Designing a minibinder against a DUF3489 protein

The surface this binder covered was mostly helical and rich in positive charge. Arginines and lysines flanked a patch of glycine and alanine, with a histidine, a serine and a few aromatic side chains nearby. It belonged to a DUF3489 domain-containing protein from Alphaproteobacteria.

Target sequence: MTNKTTNPPTKLDTLEKLLKRKNGASIAEMMKATGWQQHSVRGAVAGALKKRGYAITSDNTDGVRRYRIEASQ

Starting minibinder, 87 residues: QIVFDLDYSSSDDEEEVLDKAFALVYSRLAAADEALLKGGEKEVDRVVEVPARDENGKVLTFVISTRAYLGDDGDFMMDFPPYVRDN

The two are predicted to dock like this:
């Protein structure tokens, strides 16, 4: 078991919160929330958040792709 | 030359296929890149090709640049900067 000091919110923490919302987030929303370029946001979605144990899905609704975290149970 | 084959659905739009390609590249490189960074490298950069094929045999080939580094608290990070050919 690992107990870690709670760090200040990171950019990944910010993305995690956005993606846990019912509506998730688009790439543009994630870029604005973090200040990251698109390629950094895509890296977080493709891997870094997945490494935290999250499954991330997306759907394209009315031309807007939204990503969201699903509970990994 | 690093090449990872990907299957995609003809119903995927290009953004979905690209996301699948990023996920594949991350899954194949993350452990090796993290080991290099923990061993002392400050940054690991690679160029990878992902030929993606759908069920009809249509191929989309992505050239993906990766940049791996340790973030603020030592967290492994991998970005996918645009691959840019000079001139």
């Amino acid at each position: 078991m690992t107990n870690k000091t709670t760090n200040p919110p990171t950019k990944l923490d910010t993305l995690e919160k956005l993606l846990k919302r019912k509506n998730g987030a688009s790439i543009a929303e994630m870029m604005k929330a973090t200040g990251w370029q698109q390629h950094s946001v895509r890296g977080a979605v493709a891997g870094a958040l997945k490494k935290r144990g999250y499954a991330i899905t997306s759907d394209n609704t009315d031309g807007v792709r939204r990503y969201r975290i699903e509970a990994s149970q | 030359q690093i090449v990872f084959d990907l299957d995609y659905s003809s119903s995927d739009d290009e953004e979905e296929v690209l996301d699948k390609a990023f996920a594949l590249v991350y899954s194949r490189l993350a452990a090796a890149d993290e080991a290099l960074l923990k061993g002392g490298e400050k940054e690991v950069d690679r160029v990878v090709e992902v030929p993606a094929r759908d069920e009809n045999g249509k191929v989309l080939t992505f050239v993906i640049s990766t940049r791996a580094y340790l973030g603020d608290d030592g967290d492994f990070m991998m970005d996918f900067p645009p691959y840019v050919r000079d001139n």

All structures and binding effects described here were predicted by computation, and none was measured in a laboratory.

At the start, the binder's first helix and the loop before it supplied salt bridges: D13 and E16 to target R65, E15 and D19 to target R42, and E34 to target K51. Its fourth strand ran across target W36, H39, S40 and G43. Each trial made a few swaps in the template, meaning the best design so far.

1. D73E/D79P was predicted to destabilize the complex, and no reliable pose emerged. Binder D73, in a loop, had no steady target contact, whereas strand residue D79 had hydrogen-bonded to target S40. Proline cannot make that side-chain bond and fits strands poorly, making it the likelier culprit.

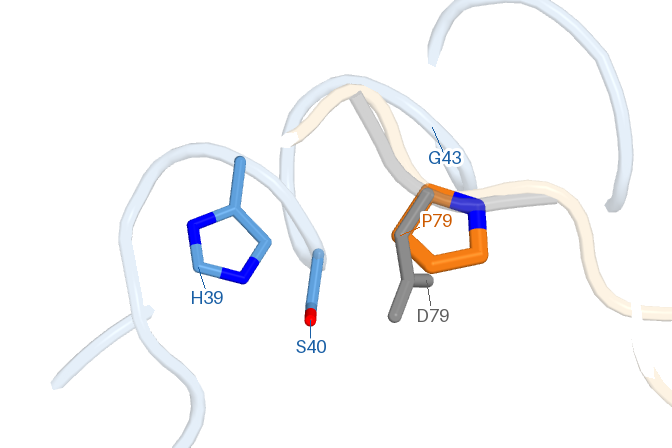
D79P beside target H39, S40 and G43, with the old side chain gray, the new one orange and target residues blue. These views use one predicted model apiece and draw its polar contacts as dashes; some don't hold up in repeat predictions, and the text doesn't count them.

2. With E16R/Y26E, predicted affinity fell and the binder's placement became uncertain. On the binder helix, E16 had paired with target R65 and Y26 had rested on target G47. Like charges facing each other, or the loss of a ring covering the glycine, could have been responsible.

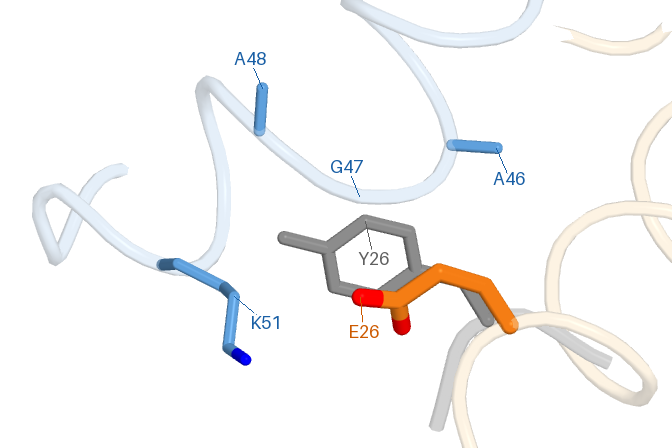
Y26E near target A46, G47, A48 and K51.

3. Y26M/E34Y/F80Q made the modelled interface deteriorate sharply. The swaps removed the binder's ring over target G47, its acid beside target K51, and the strand phenylalanine lying against target R42, G43 and A46. Without a dependable pose, the new contacts could not be read.

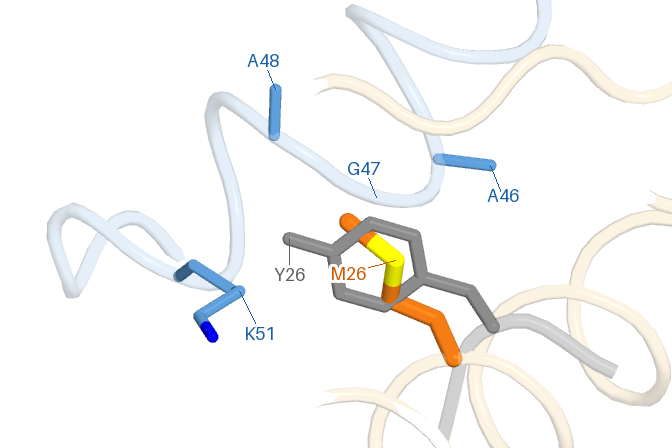
Y26M with target A46, G47, A48 and K51.

4. E15L/D19A was predicted to destabilize the complex severely, leaving no trustworthy pose. Both helix acids had formed salt bridges with target R42, and D19 had also hydrogen-bonded to target Y67. Nonpolar replacements probably left those polar groups without partners.

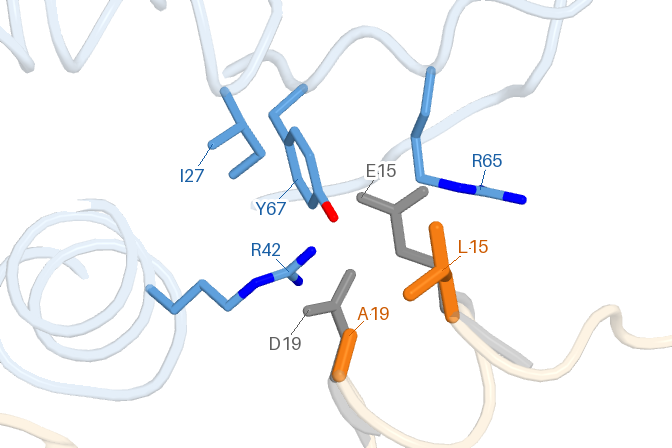
E15L/D19A laid onto the earlier design's pose, with target I27, R42, R65 and Y67.

5. E15D/D73L/P81I left predicted affinity about the same, and the template was kept. The binder's shorter D15 still reached target R42, suggesting that charge mattered more there than length. Binder L73 grazed target T10, while I81 lost the proline's faint contact with target H39.

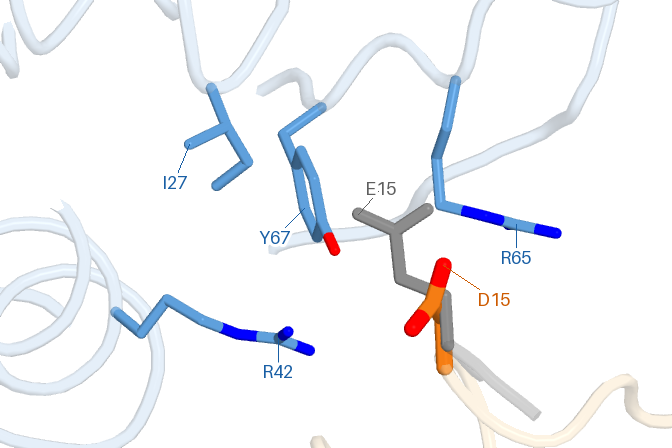
E15D among target I27, R42, R65 and Y67.

6. After D19W/P81T, the modelled interface deteriorated and the pose was unresolved. Binder P81 had only brushed target H39, so the more plausible cause was trading D19, the partner of target R42 and Y67, for a bulky uncharged ring.

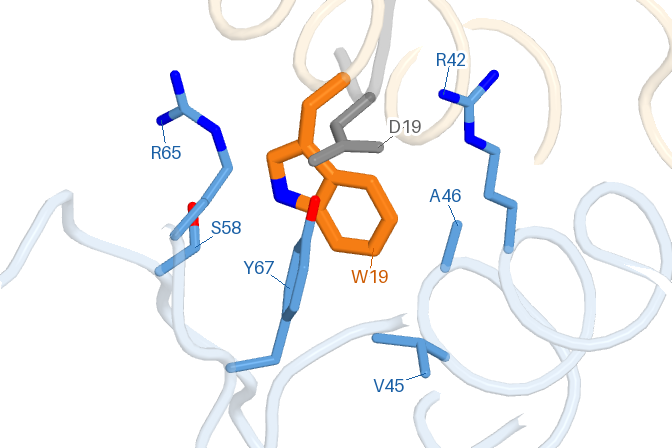
D19W with target R42, V45, A46, S58, R65 and Y67.

7. Predicted affinity fell with E16H/M78S. Binder E16 had bridged to target R65, and strand residue M78 had lightly touched target G43. The variant could not be placed reliably, so the contacts did not show which swap mattered.

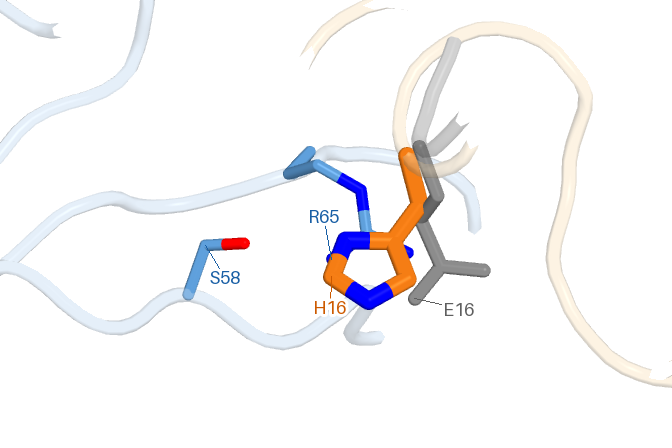
E16H beside target S58 and R65.

8. E16D/F80Q was predicted to destabilize the complex and gave no convincing pose. Binder position 16, which had faced target R65, kept its charge. Suspicion therefore fell on F80Q, since polar glutamine is a poor substitute for a ring covering target G43 and A46.

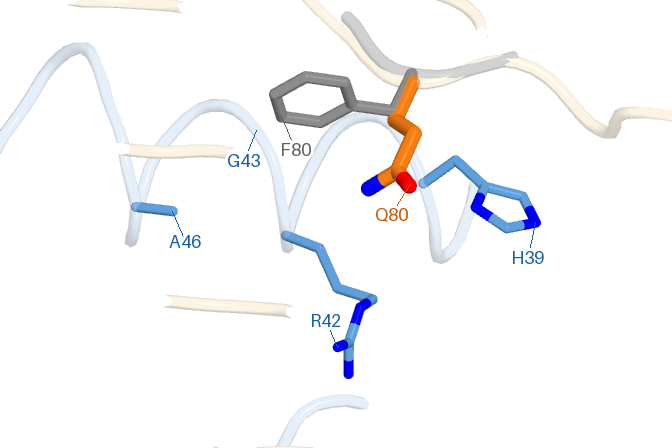
F80Q near target H39, R42, G43 and A46.

9. With F22L/Y26W/D72E, predicted affinity rose sharply, and this became the template. Where the binder's tyrosine had covered target G47, W26 spread over A46, G47, A48 and K51. Small residues leave a helix surface open, which plausibly suited the broader ring. Binder L22 kept the contact with target R42, and loop residue E72 newly reached target T10. Binder D75 also gained a salt bridge to target R52. No swap could be credited alone.

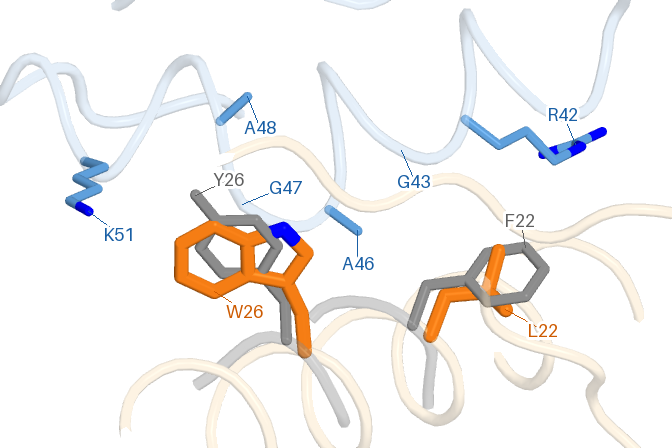
Y26W and F22L with target R42, G43, A46, G47, A48 and K51.

10. The modelled interface deteriorated with E16S/E34G/D73L. Binder L73 settled against target L12 and W36, but positions 16 and 34 lost their salt bridges to target R65 and K51. The pose shifted, and binder D75 switched from target R52 to K51. The new hydrophobic contact apparently did not compensate, and glycine may also have loosened the helix.

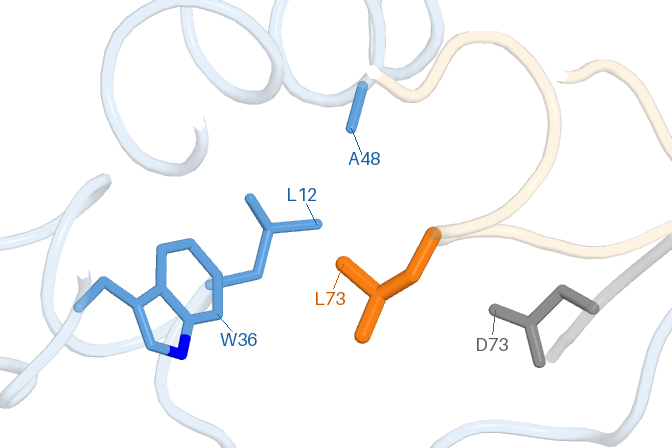
D73L near target L12, W36 and A48, with the old binder laid onto the new pose.

11. E16A/P81Y was predicted to stabilize the complex, and both swaps joined the template. Binder Y81 lay against target H39, which proline had only skimmed, perhaps adding a favorable contact between rings. Binder A16 hardly reached target R65, but D13 and E15 both paired with that arginine. E16's salt bridge was thus dispensable here, so its loss alone may not explain the earlier setbacks.

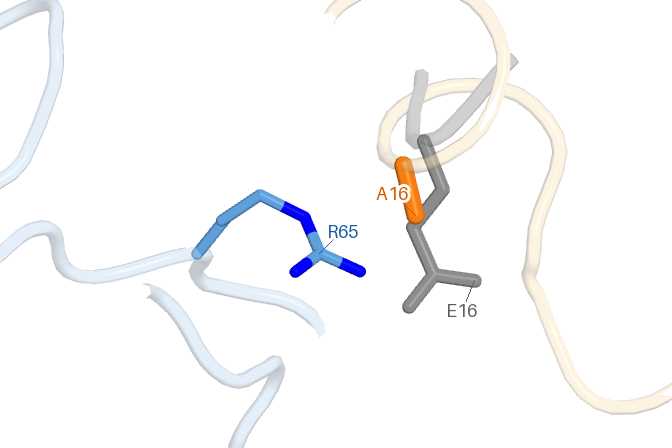
E16A beside target R65.

12. E15F/D19N/A23D sent predicted affinity steeply down, with no reliable pose. As in trial 4, the binder lost its acids facing target R42. A23D also put a charge where a small helix residue had sat close to target A46 and K50, which may have added to the cost.

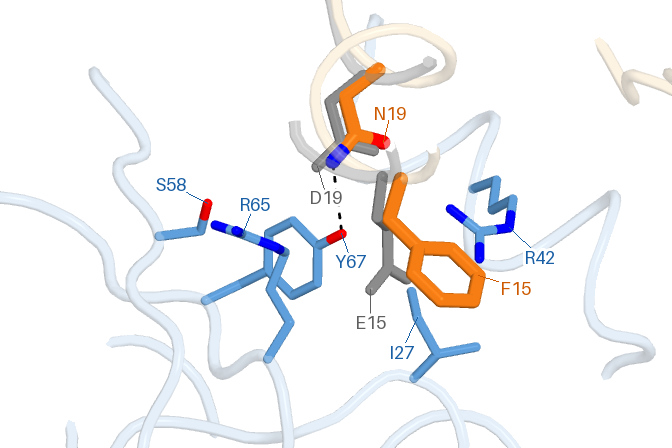
D19N and E15F with target I27, R42, S58, R65 and Y67.

13. D13Y/A23S/E34R was predicted to destabilize the complex greatly. Binder Y13 lost the aspartate's bonds to target N60 and R65, although neighboring D12 took them over, and binder S23 gained a hydrogen bond to target K50. Binder R34 put a positive charge beside target K51, and turning that attraction into repulsion was a likely contributor.

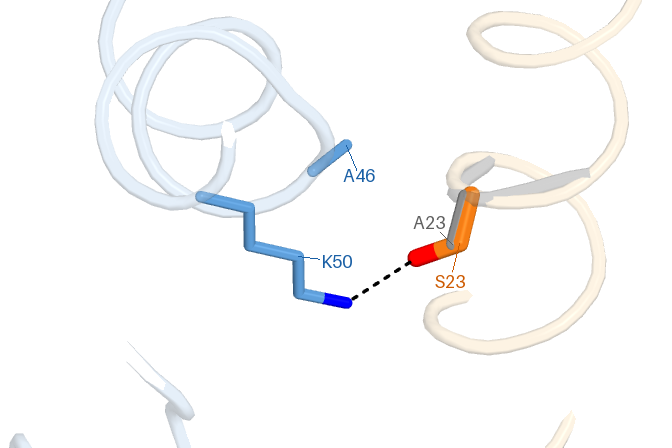
A23S near target A46 and K50.

14. Under L22Q/D75V, the modelled interface deteriorated. Binder Q22 still leaned on target R42, but E15 and D19 lost their salt bridges to it, suggesting that the arginine's surroundings had been disturbed. On the binder strand, V75 made less contact with target L12 than aspartate had.

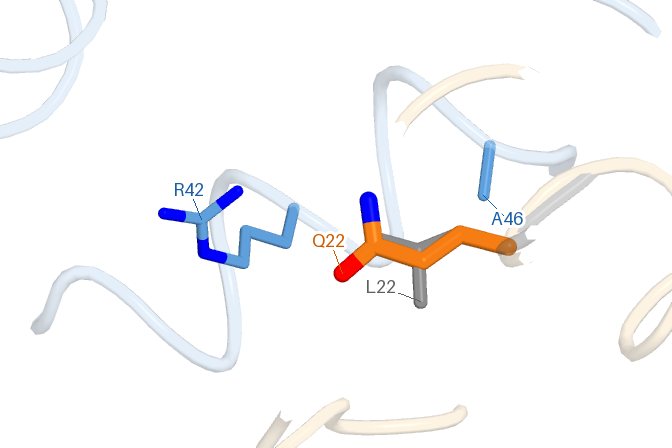
L22Q beside target R42 and A46.

15. F76R/D79S brought a large fall in predicted affinity. Binder S79 still met target H39 but lost the hydrogen bond to S40, and binder F80 came away from target A46. Binder R76 only grazed target A48 and K51, though its charge may have been unwelcome on this basic surface.

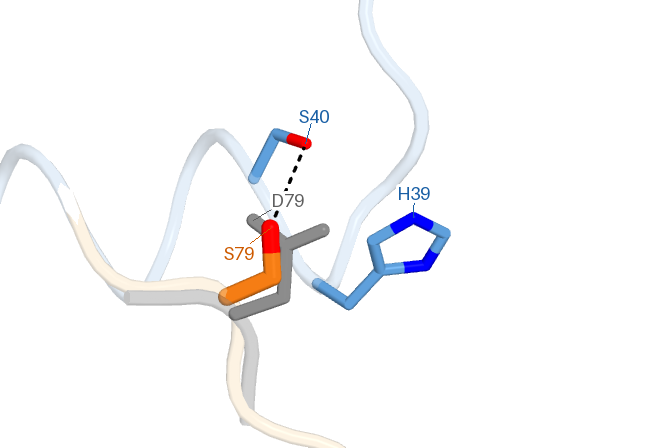
D79S with target H39 and S40.

16. With D33V/F76L, the modelled interface improved, and both swaps were kept. Binder helix position 33 had no steady target contact before or after, and strand residue L76 remained marginal, brushing target A48 as well as K51. Binder Y81 gained a hydrogen bond to target H39, but the swapped residues' own contacts did not explain the result.

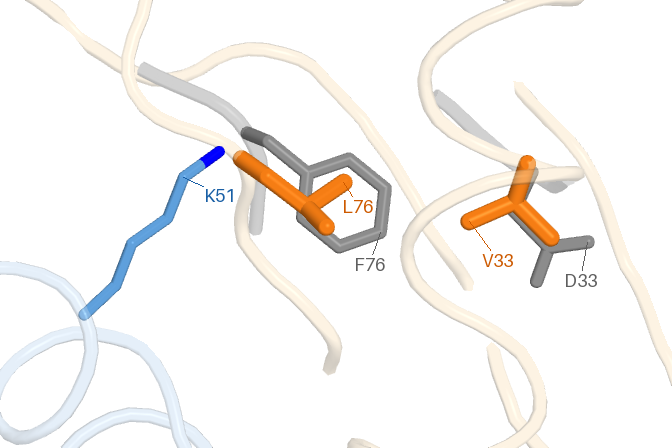
F76L and D33V shown with target K51.

The best design came from trial 16. It carried E16A/F22L/Y26W/D33V/D72E/F76L/P81Y, and its modelled interface was confidently placed and far better than the starting one.

Final sequence: QIVFDLDYSSSDDEEAVLDKALALVWSRLAAAVEALLKGGEKEVDRVVEVPARDENGKVLTFVISTRAYLGEDGDLMMDFYPYVRDN

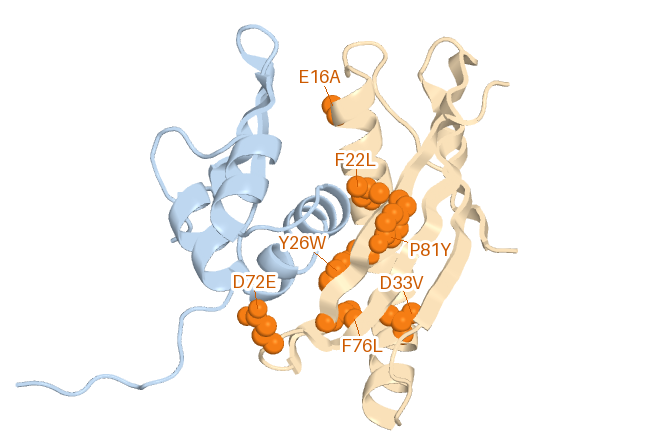
The final complex, with the target pale blue, the binder pale orange and side chains that differ from the start as orange spheres.

Against this target, the predictions favored acids facing the basic residues: binder D13, E15 and D19 around target R42 and R65, E34 at target K51, and D73 and D75 at target R52. They favored broad rings over the target's glycine and alanine patch, supplied by binder W26 and F80, and a hydrophobic residue at binder position 22 against target R42. Along the binder strand, M77 covered target L12 and W36, D79 bonded to target S40, and Y81 met target H39, while loop residue E72 reached target T10 and K11. Binder position 16 could be as small as alanine.

The predictions disfavored designs that removed the acids at binder positions 15, 19, 34 or 79, put polar side chains such as glutamine or glutamate at 22, 26 or 80, or added positive charge near target K51 or R65. Because every trial combined swaps, these preferences for individual positions remain inferences.